# Shaping a nanobody against a Micrococcales cupin protein

The target is a cupin domain-containing protein from Micrococcales, and the sequence used may be just one domain of it.

Target sequence: MNIEPVLPTTKNPPERFAGDVWLDPIAMPHEEGQTMVVATVRFAPGARTAWHSHEYGQYLRVTQGIGRFGTRDGKIIEVHPGQTLYTPPGEEHWHAAAPGCFMEHIAMLQNGEDPSTLQRARHPRLRPRREGHGSP

The binder is a nanobody, numbered sequentially along its chain rather than by an antibody scheme.

Starting sequence: QVQLQESGGGLVQAGGSLRLSCAVSGITVSTGFIYWYRQAPGKQRELVAIIISEDLIKYADSAKGRFTISRDNTKNTVYLQMDNLKPEDTAVYYCNAFNVLFQYWGQGTQVTVSS

Structure prediction before any mutation:
């Protein structure tokens, strides 16, 4: 067993993100047959991902700030530190810091032959019509 | 944008050597996770070598002792030196990289080893 090397923070690729996002690897494949990929992802206020999906789904654990996560059916979920969001295989979604907030989450996924799929590098539009008074 | 382009493949006699190159743009190879894979006709793609850092290099059993992965940070390029080549090394060789969560593949370069 060994302590993993500390690697430099990576600035987001512009085709996959809008605004400022920084990524730090936690776990990457080291051996044949390993597929686990884990990273910390940090969003400045106003930052967000493009629409994308993952072949084997993804777990997203918010660790700091407030996250917003949206799906094609118009659902937007607000996620707070200590909560974990699961996105099923093939479900298109986006990640963002909530308005006026930063956000940090851990992303946990299996590497597949189908990388995160972008139809187009577009910014998600937050709908102004979230008017419900329901509980989370 | 991230792009990977392999080169250096070709026809070589058994016992010979080739050096493959993977030219990378859009990420820095010194901080990237870079992999070489190969795929022979009718077979599954298999891992050949991994370079994560100067201190973290791994080889598949079929490559150990014969192949050497390295990088040149000034050219942003990763190499696979292949020595003592055998006919069973005949395959398309692919460069693969992660930019943390995002995976990228090159187009591949054909290596053919004749007896």
């Amino acid at each position: 067993m060994n302590i993993e090397p500390v690697l430099p923070t990576t600035k987001n690729p512009p085709e996959r993100f809008a605004g400022d996002v920084w990524l730090d690897p936690i776990a990457m494949p080291h051996e044949e047959g390993q597929t686990m990929v884990v990273a910390t992802v940090r969003f400045a206020p106003g930052a967000r991902t493009a629409w994308h999906s993952h072949e084997y789904g993804q777990y997203l654990r918010v660790t700091q700030g407030i996250g917003r996560f949206g799906t094609r059916d118009g659902k937007i979920i607000e996620v707070h530190p200590g909560q974990t969001l699961y996105t099923p295989p093939g479900e298109e979604h986006w990640h963002a810091a909530a308005p006026g907030c930063f956000m940090e989450h851990i992303a946990m996924l299996q590497n597949g032959e189908d990388p995160s799929t972008l139809q187009r590098a577009r910014h998600p539009r937050l709908r102004p019509r979230r008017e419900g008074h329901g509980s989370p | 944008q991230v792009q990977l382009q392999e080169s250096g493949g070709g026809l070589v006699q058994a016992g010979g050597s080739l050096r493959l190159s993977c030219a990378v743009s859009g990420i820095t190879v010194s901080t990237g996770f870079i992999y070489w894979y190969r795929q022979a006709p009718g077979k599954q793609r298999e891992l050949v070598a991994i370079i994560i850092s100067e201190d973290l290099i791994k080889y598949a059993d079929s490559a150990k002792g014969r192949f050497t992965i390295s990088r040149d940070n000034t050219k942003n390029t990763v190499y696979l030196q292949m020595d003592n080549l055998k006919p069973e090394d005949t395959a398309v060789y692919y460069c693969n990289a992660f930019n943390v969560l995002f995976q990228y593949w090159g187009q591949g370069t054909q290596v053919t080893v004749s007896s």

The site combines target strand residues, including Leu23, Val37 and Ala39, with loops bearing Pro13, Arg16 and the stretch from Met28 to Glu32. Every structure and outcome here is computed, and none is measured. Each trial mutates the working design, the best so far, and is compared with it.

## 1. What does F98Y/N99R do in CDR3?

It outperforms the starting design in silico, and both mutations carry forward. Tyr98 keeps the target's Met28 and Val37 while trading Asn111 for Pro29. Where Asn99 only grazed the target, the longer Arg99 lies against Thr10 and hydrogen-bonds to the Lys11 backbone. Either mutation could account for the gain.

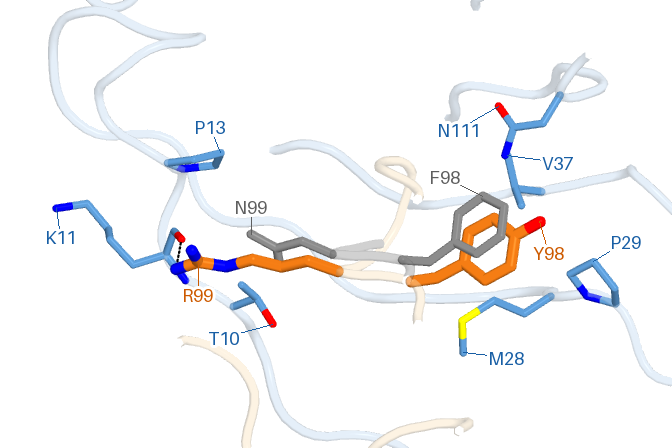
F98Y/N99R near Thr10, Lys11, Met28 and Pro29, with old side chains gray, new ones orange and target residues blue. Only one of the repeated predictions is pictured each time, with dashes for its possible hydrogen bonds; the text counts only contacts that most of the models share.

## 2. What happens with V100W?

The variant underperforms in silico and is dropped. Val100 in CDR3 rested on the target's Thr10, Leu23 and Pro25, whereas tryptophan spreads across Lys11 to Pro13, Phe17 and Val41. The binder repositions, with its Leu101 leaving target Ala39 and its Phe102 leaving target Pro13. The bulky ring probably gains contacts at its neighbors' expense.

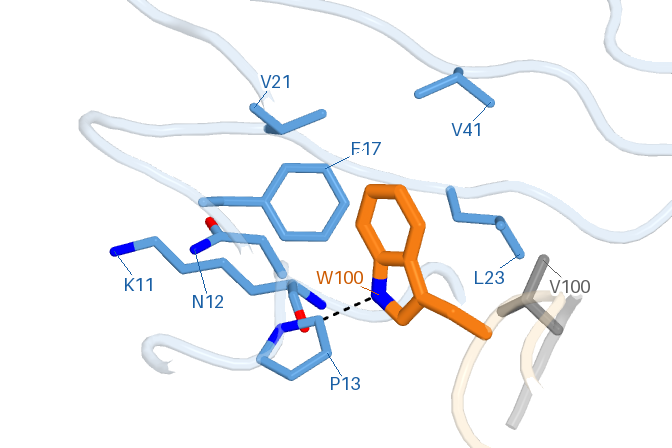
V100W with the target's Lys11, Pro13, Phe17, Leu23 and Val41.

## 3. How does Y35D/Y104L fare?

It underperforms in silico by a wide margin. Tyr35 in CDR1 lay against the target's Pro29 and hydrogen-bonded to its backbone, while Tyr104 in CDR3 only brushed target Glu15 and Arg16. The variant cannot be placed reliably, so its contacts are unknown. Losing Tyr35 is the likelier cause, though this trial does not isolate it.

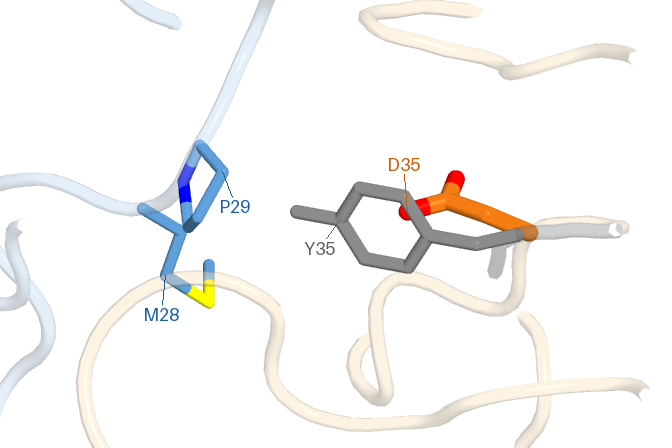
Y35D, laid onto the earlier design's pose, beside the target's Met28 and Pro29.

## 4. What comes of I52V/K58D in CDR2?

The working design far outperforms this pair in silico. The shorter Val52 loses isoleucine's contact with the target's His30. Lys58 hydrogen-bonded to that histidine and formed a salt bridge with target Glu31, and Asp58 instead puts a negative charge beside the glutamate. Repulsion plausibly compounds the lost packing.

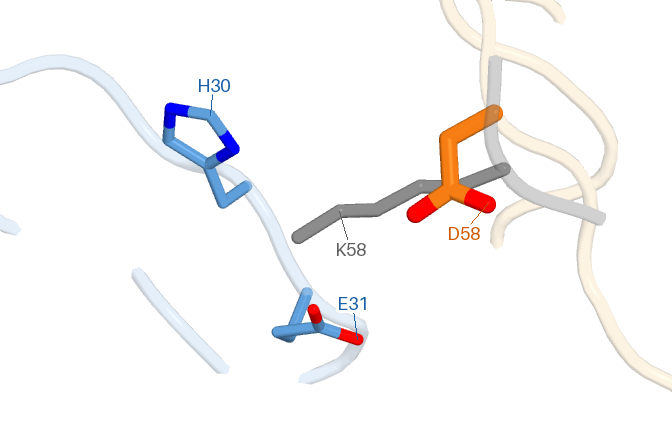
K58D next to the target's His30 and Glu31.

## 5. And K58S on its own?

This variant underperforms in silico. Serine hydrogen-bonds to the target's Glu31 and His30 backbone, but cannot supply lysine's salt bridge. Elsewhere, binder Glu46 ends up near the like-charged target Glu32. Neutral hydrogen bonds appear not to replace a positive charge at this acidic loop.

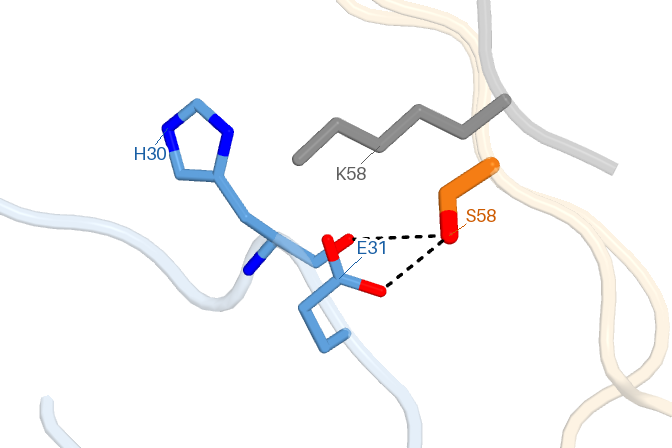
K58S with the target's His30 and Glu31.

## 6. What is the effect of I50F/V100L?

In silico it underperforms heavily. Ile50 in CDR2 sat against the target's His30, and Val100 against its Thr10, Leu23 and Pro25. Both replacements are larger and may crowd these spots, but no dependable pose emerges to show which is responsible.

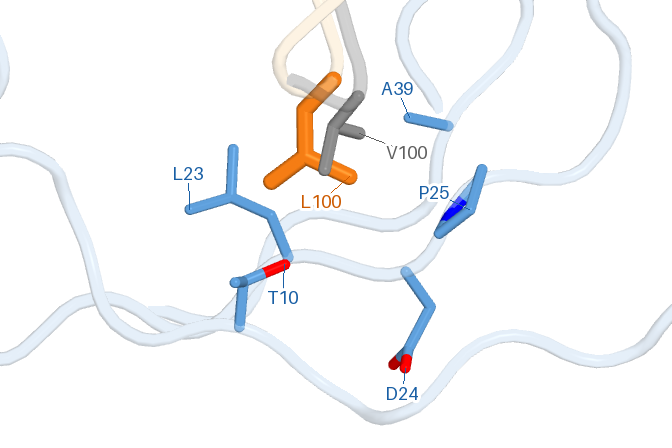
V100L near the target's Thr10, Leu23 and Pro25.

## 7. Where does Y35F/K58R lead?

The pair underperforms in silico and is set aside. Lacking the hydroxyl, Phe35 loses the hydrogen bond to the target's Pro29 backbone. Arg58 keeps the charge, but in an altered pose it pairs with target Glu4 instead of Glu31. Even conservative swaps can evidently redirect an interface, though their effects cannot be separated here.

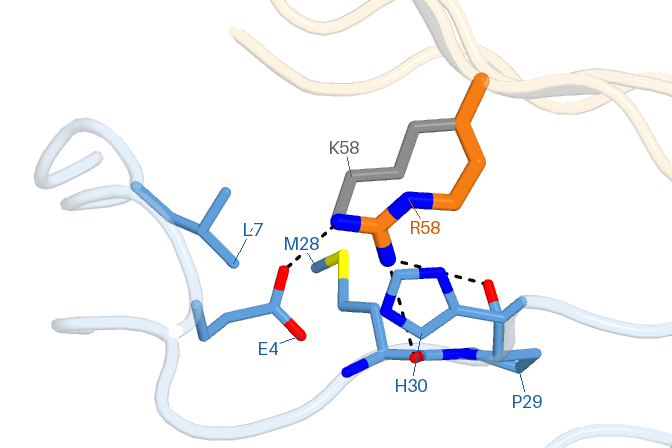
K58R, with the old binder laid onto the new pose, among the target's Glu4, Met28 and His30.

## 8. What does F102W change?

It outperforms the working design in silico and is kept. Tryptophan at this CDR3 position retains phenylalanine's contacts with the target's Pro13, Arg16 and Phe17, and also reaches Leu23. The larger ring seems to cover more nonpolar surface without disturbing other contacts.

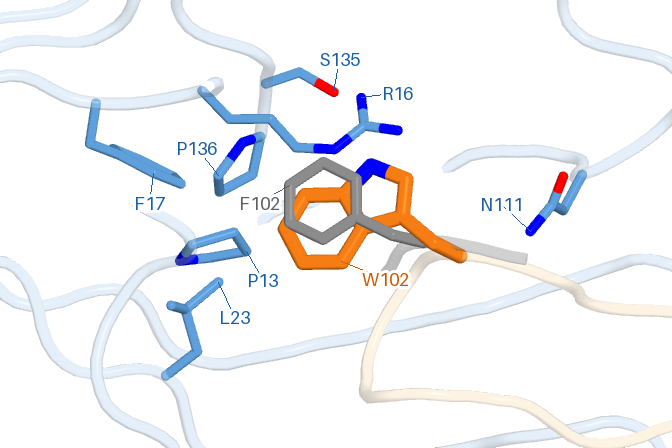
F102W with the target's Pro13, Arg16, Phe17 and Leu23.

## 9. How does Y98F/V100Y/L101Y compare?

The variant underperforms sharply in silico. Phe98 loses the target's Pro29, while Tyr100 adds hydrogen bonds to its Thr10 and Leu23 backbone. Tyr101 abandons leucine's contacts with target Val37 to Ala39, along with a backbone hydrogen bond to Asn111, and reaches toward His54. Leaving that nonpolar strand may cost more than the new bonds return.

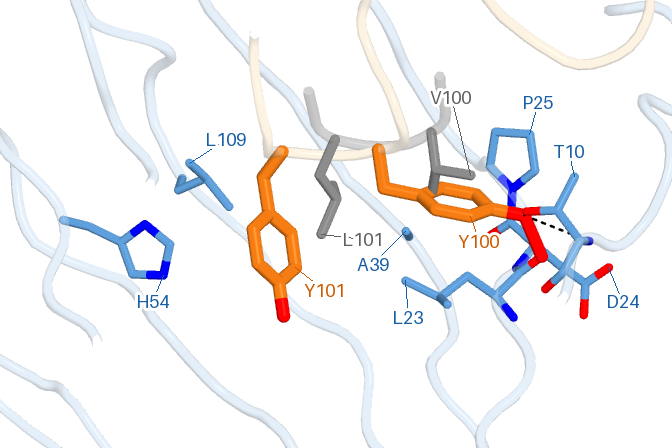
V100Y/L101Y among the target's Thr10, Leu23, Ala39, His54 and Leu109.

## 10. What about V100W/L101Y/W102F?

In silico, this combination underperforms by a large margin. Trp100 again spreads toward the target's Phe17, and Tyr101 again leaves Val37 and Ala39 for His54. With the binder repositioned, Phe102 keeps target Arg16 but loses Pro13, Phe17 and Leu23. The bulky residues may be competing for room.

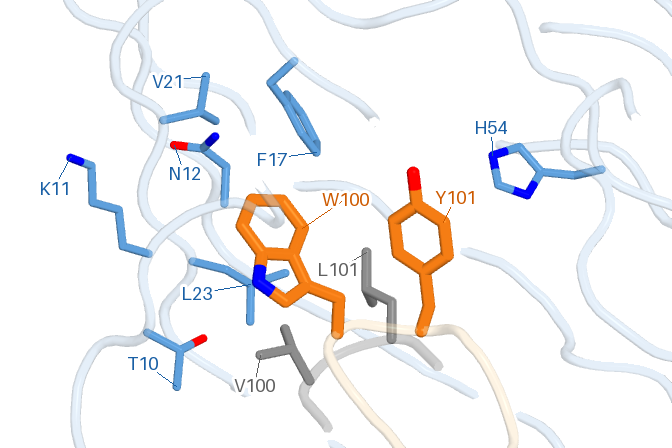
V100W/L101Y with the target's Lys11, Phe17, Leu23 and His54.

## 11. What does I50R/L56E do in CDR2?

It underperforms the working design in silico. Arg50 keeps isoleucine's contact with the target's His30, bonds to its backbone and adds a salt bridge to Glu31, while binder Lys58 loses its hydrogen bond to His30. Glu56, like the leucine before it, hardly meets the target. The contacts do not clearly explain the decline.

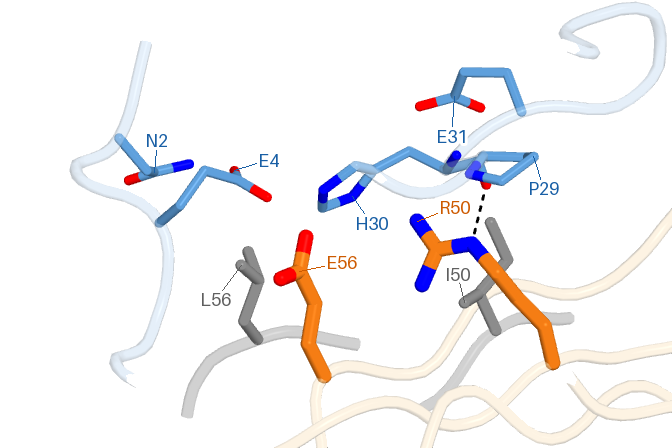
I50R/L56E near the target's Asn2, Glu4, His30 and Glu31.

## 12. How does K58N/Y98F turn out?

The variant underperforms in silico, so Lys58 and Tyr98 stay. Phe98 touches the same target residues as tyrosine: Met28, Pro29, Val37 and Asn111. Asn58 bonds to the target's His30 backbone but loses the Glu31 salt bridge, which makes it the stronger suspect, in line with K58S.

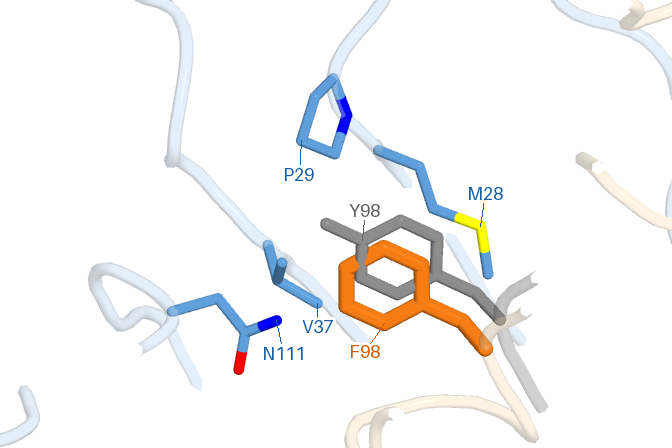
Y98F against the target's Met28, Pro29, Val37 and Asn111.

## 13. What follows from Y98K?

The working design outperforms it in silico. Lysine still reaches the target's Met28 and Pro29, but gives up Val37 and Asn111, and the binder settles differently. A flexible, charged chain seems a poor substitute for a ring on this mostly nonpolar patch.

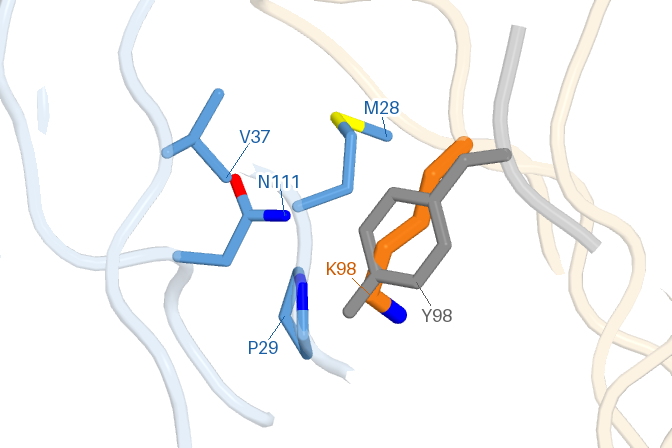
Y98K with the target's Met28, Pro29, Val37 and Asn111.

## 14. What happens with R99W/L101M/W102E?

Together they underperform in silico, and the binding geometry changes. Trp99 meets the target's Thr10, where arginine had come to rest on Pro13, and Met101 largely preserves leucine's packing. Glu102 forms a salt bridge with target Arg16 but surrenders Pro13, Phe17 and Leu23. The charge pair probably cannot repay the lost aromatic surface.

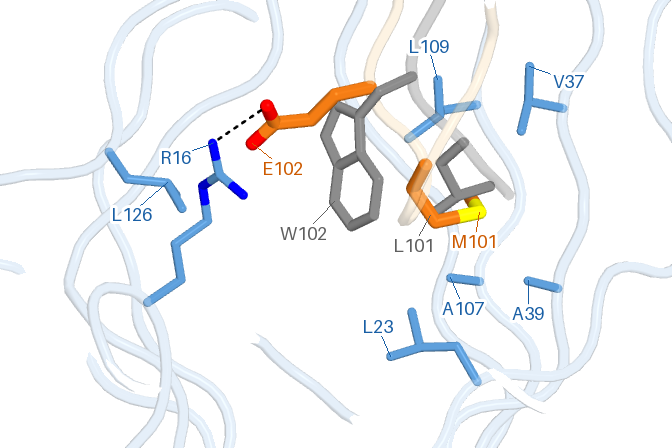
L101M/W102E near the target's Arg16, Leu23, Val37, Ala39 and Leu109.

## 15. How does I52L/L56F/L101F perform?

This variant outperforms the working design in silico, and all its mutations carry forward. In an adjusted pose, Leu52 moves from the target's Pro5 and His30 to Leu7, while Phe56, replacing a barely engaged leucine, covers Pro5 and His30. Phe101 retains target Val37, Ala39 and Leu109 and adds Leu23, Val41 and Ala107, though it loses Val38 and the backbone bond to Asn111. A ring without tyrosine's hydroxyl may suit this nonpolar surface, but no mutation can be credited alone.

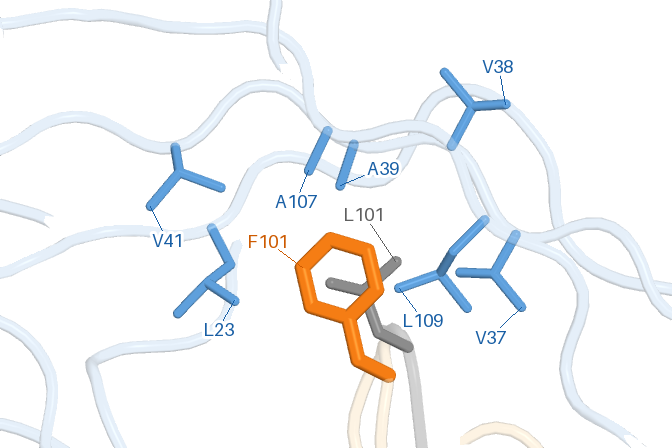
L101F among the target's Leu23, Val37, Ala39, Val41, Ala107 and Leu109.

## 16. What is the result of S53T/Q103P?

It roughly matches the working design in silico and is not adopted. In CDR2, Thr53 skims the target's Val6 to Pro8, where serine made no lasting contact. In CDR3, Pro103 rests on target Asn111, which glutamine only grazed. Small gains and losses elsewhere may cancel out.

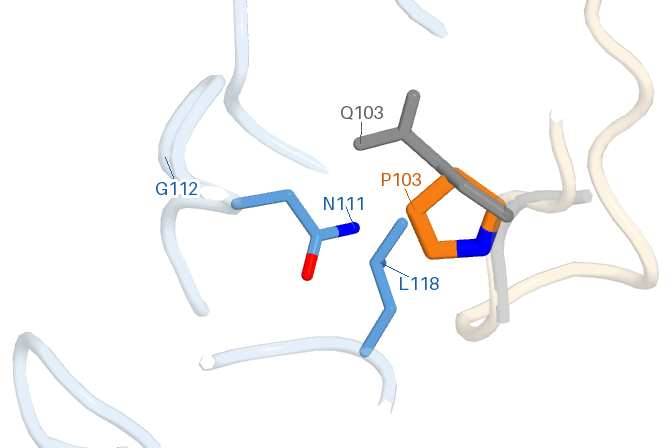
Q103P beside the target's Asn111 and Gly112.

## 17. What does Y35N do?

It underperforms in silico, and Tyr35 stays. Asparagine can form hydrogen bonds, but it appears too short to reach the target's Pro29, losing both the backbone bond and the ring's packing. This fits the earlier variants with aspartate or phenylalanine here.

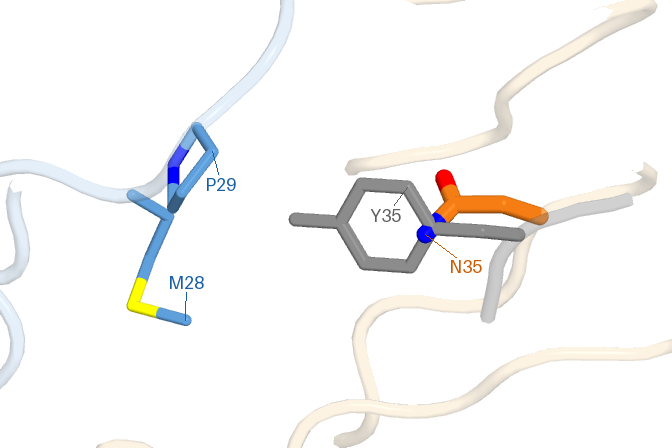
Y35N near the target's Met28 and Pro29.

## What does this target want from a binder?

The best design comes from trial 15 and carries I52L/L56F/F98Y/N99R/L101F/F102W. It far outperforms the starting design in silico, with a confidently predicted interface.

Final sequence: QVQLQESGGGLVQAGGSLRLSCAVSGITVSTGFIYWYRQAPGKQRELVAIILSEDFIKYADSAKGRFTISRDNTKNTVYLQMDNLKPEDTAVYYCNAYRVFWQYWGQGTQVTVSS

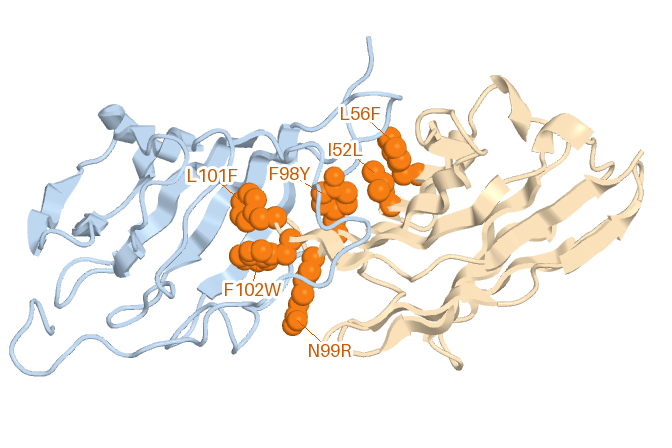
The final complex, with the target pale blue, the binder pale orange and side chains that differ from the start as orange spheres.

The predictions favor an aromatic CDR3 on the target's nonpolar surface: Tyr98 on Met28 and Val37, Phe101 across the strands, and Trp102 on Pro13, Phe17 and Leu23. Among these rings, the binder's position 100 does best as a compact valine, and its Arg99 pairs with target Glu15.

Along the target's Pro29 to Glu31 loop, the predictions favor Tyr35 for its reach and hydroxyl, and Lys58 for its salt bridge to Glu31. Nonpolar Ile50, Leu52 and Phe56 cover the target's His30, Leu7 and Pro5, although they are never tested singly.

They disfavor shortening Tyr35, removing the charge of Lys58, enlarging Val100 and replacing the ring at 98 or 102 with a charged chain. Tyrosine at 101 is also suspect, though tried only in combination. Added contacts seem to help most when those that anchor the binder stay in place.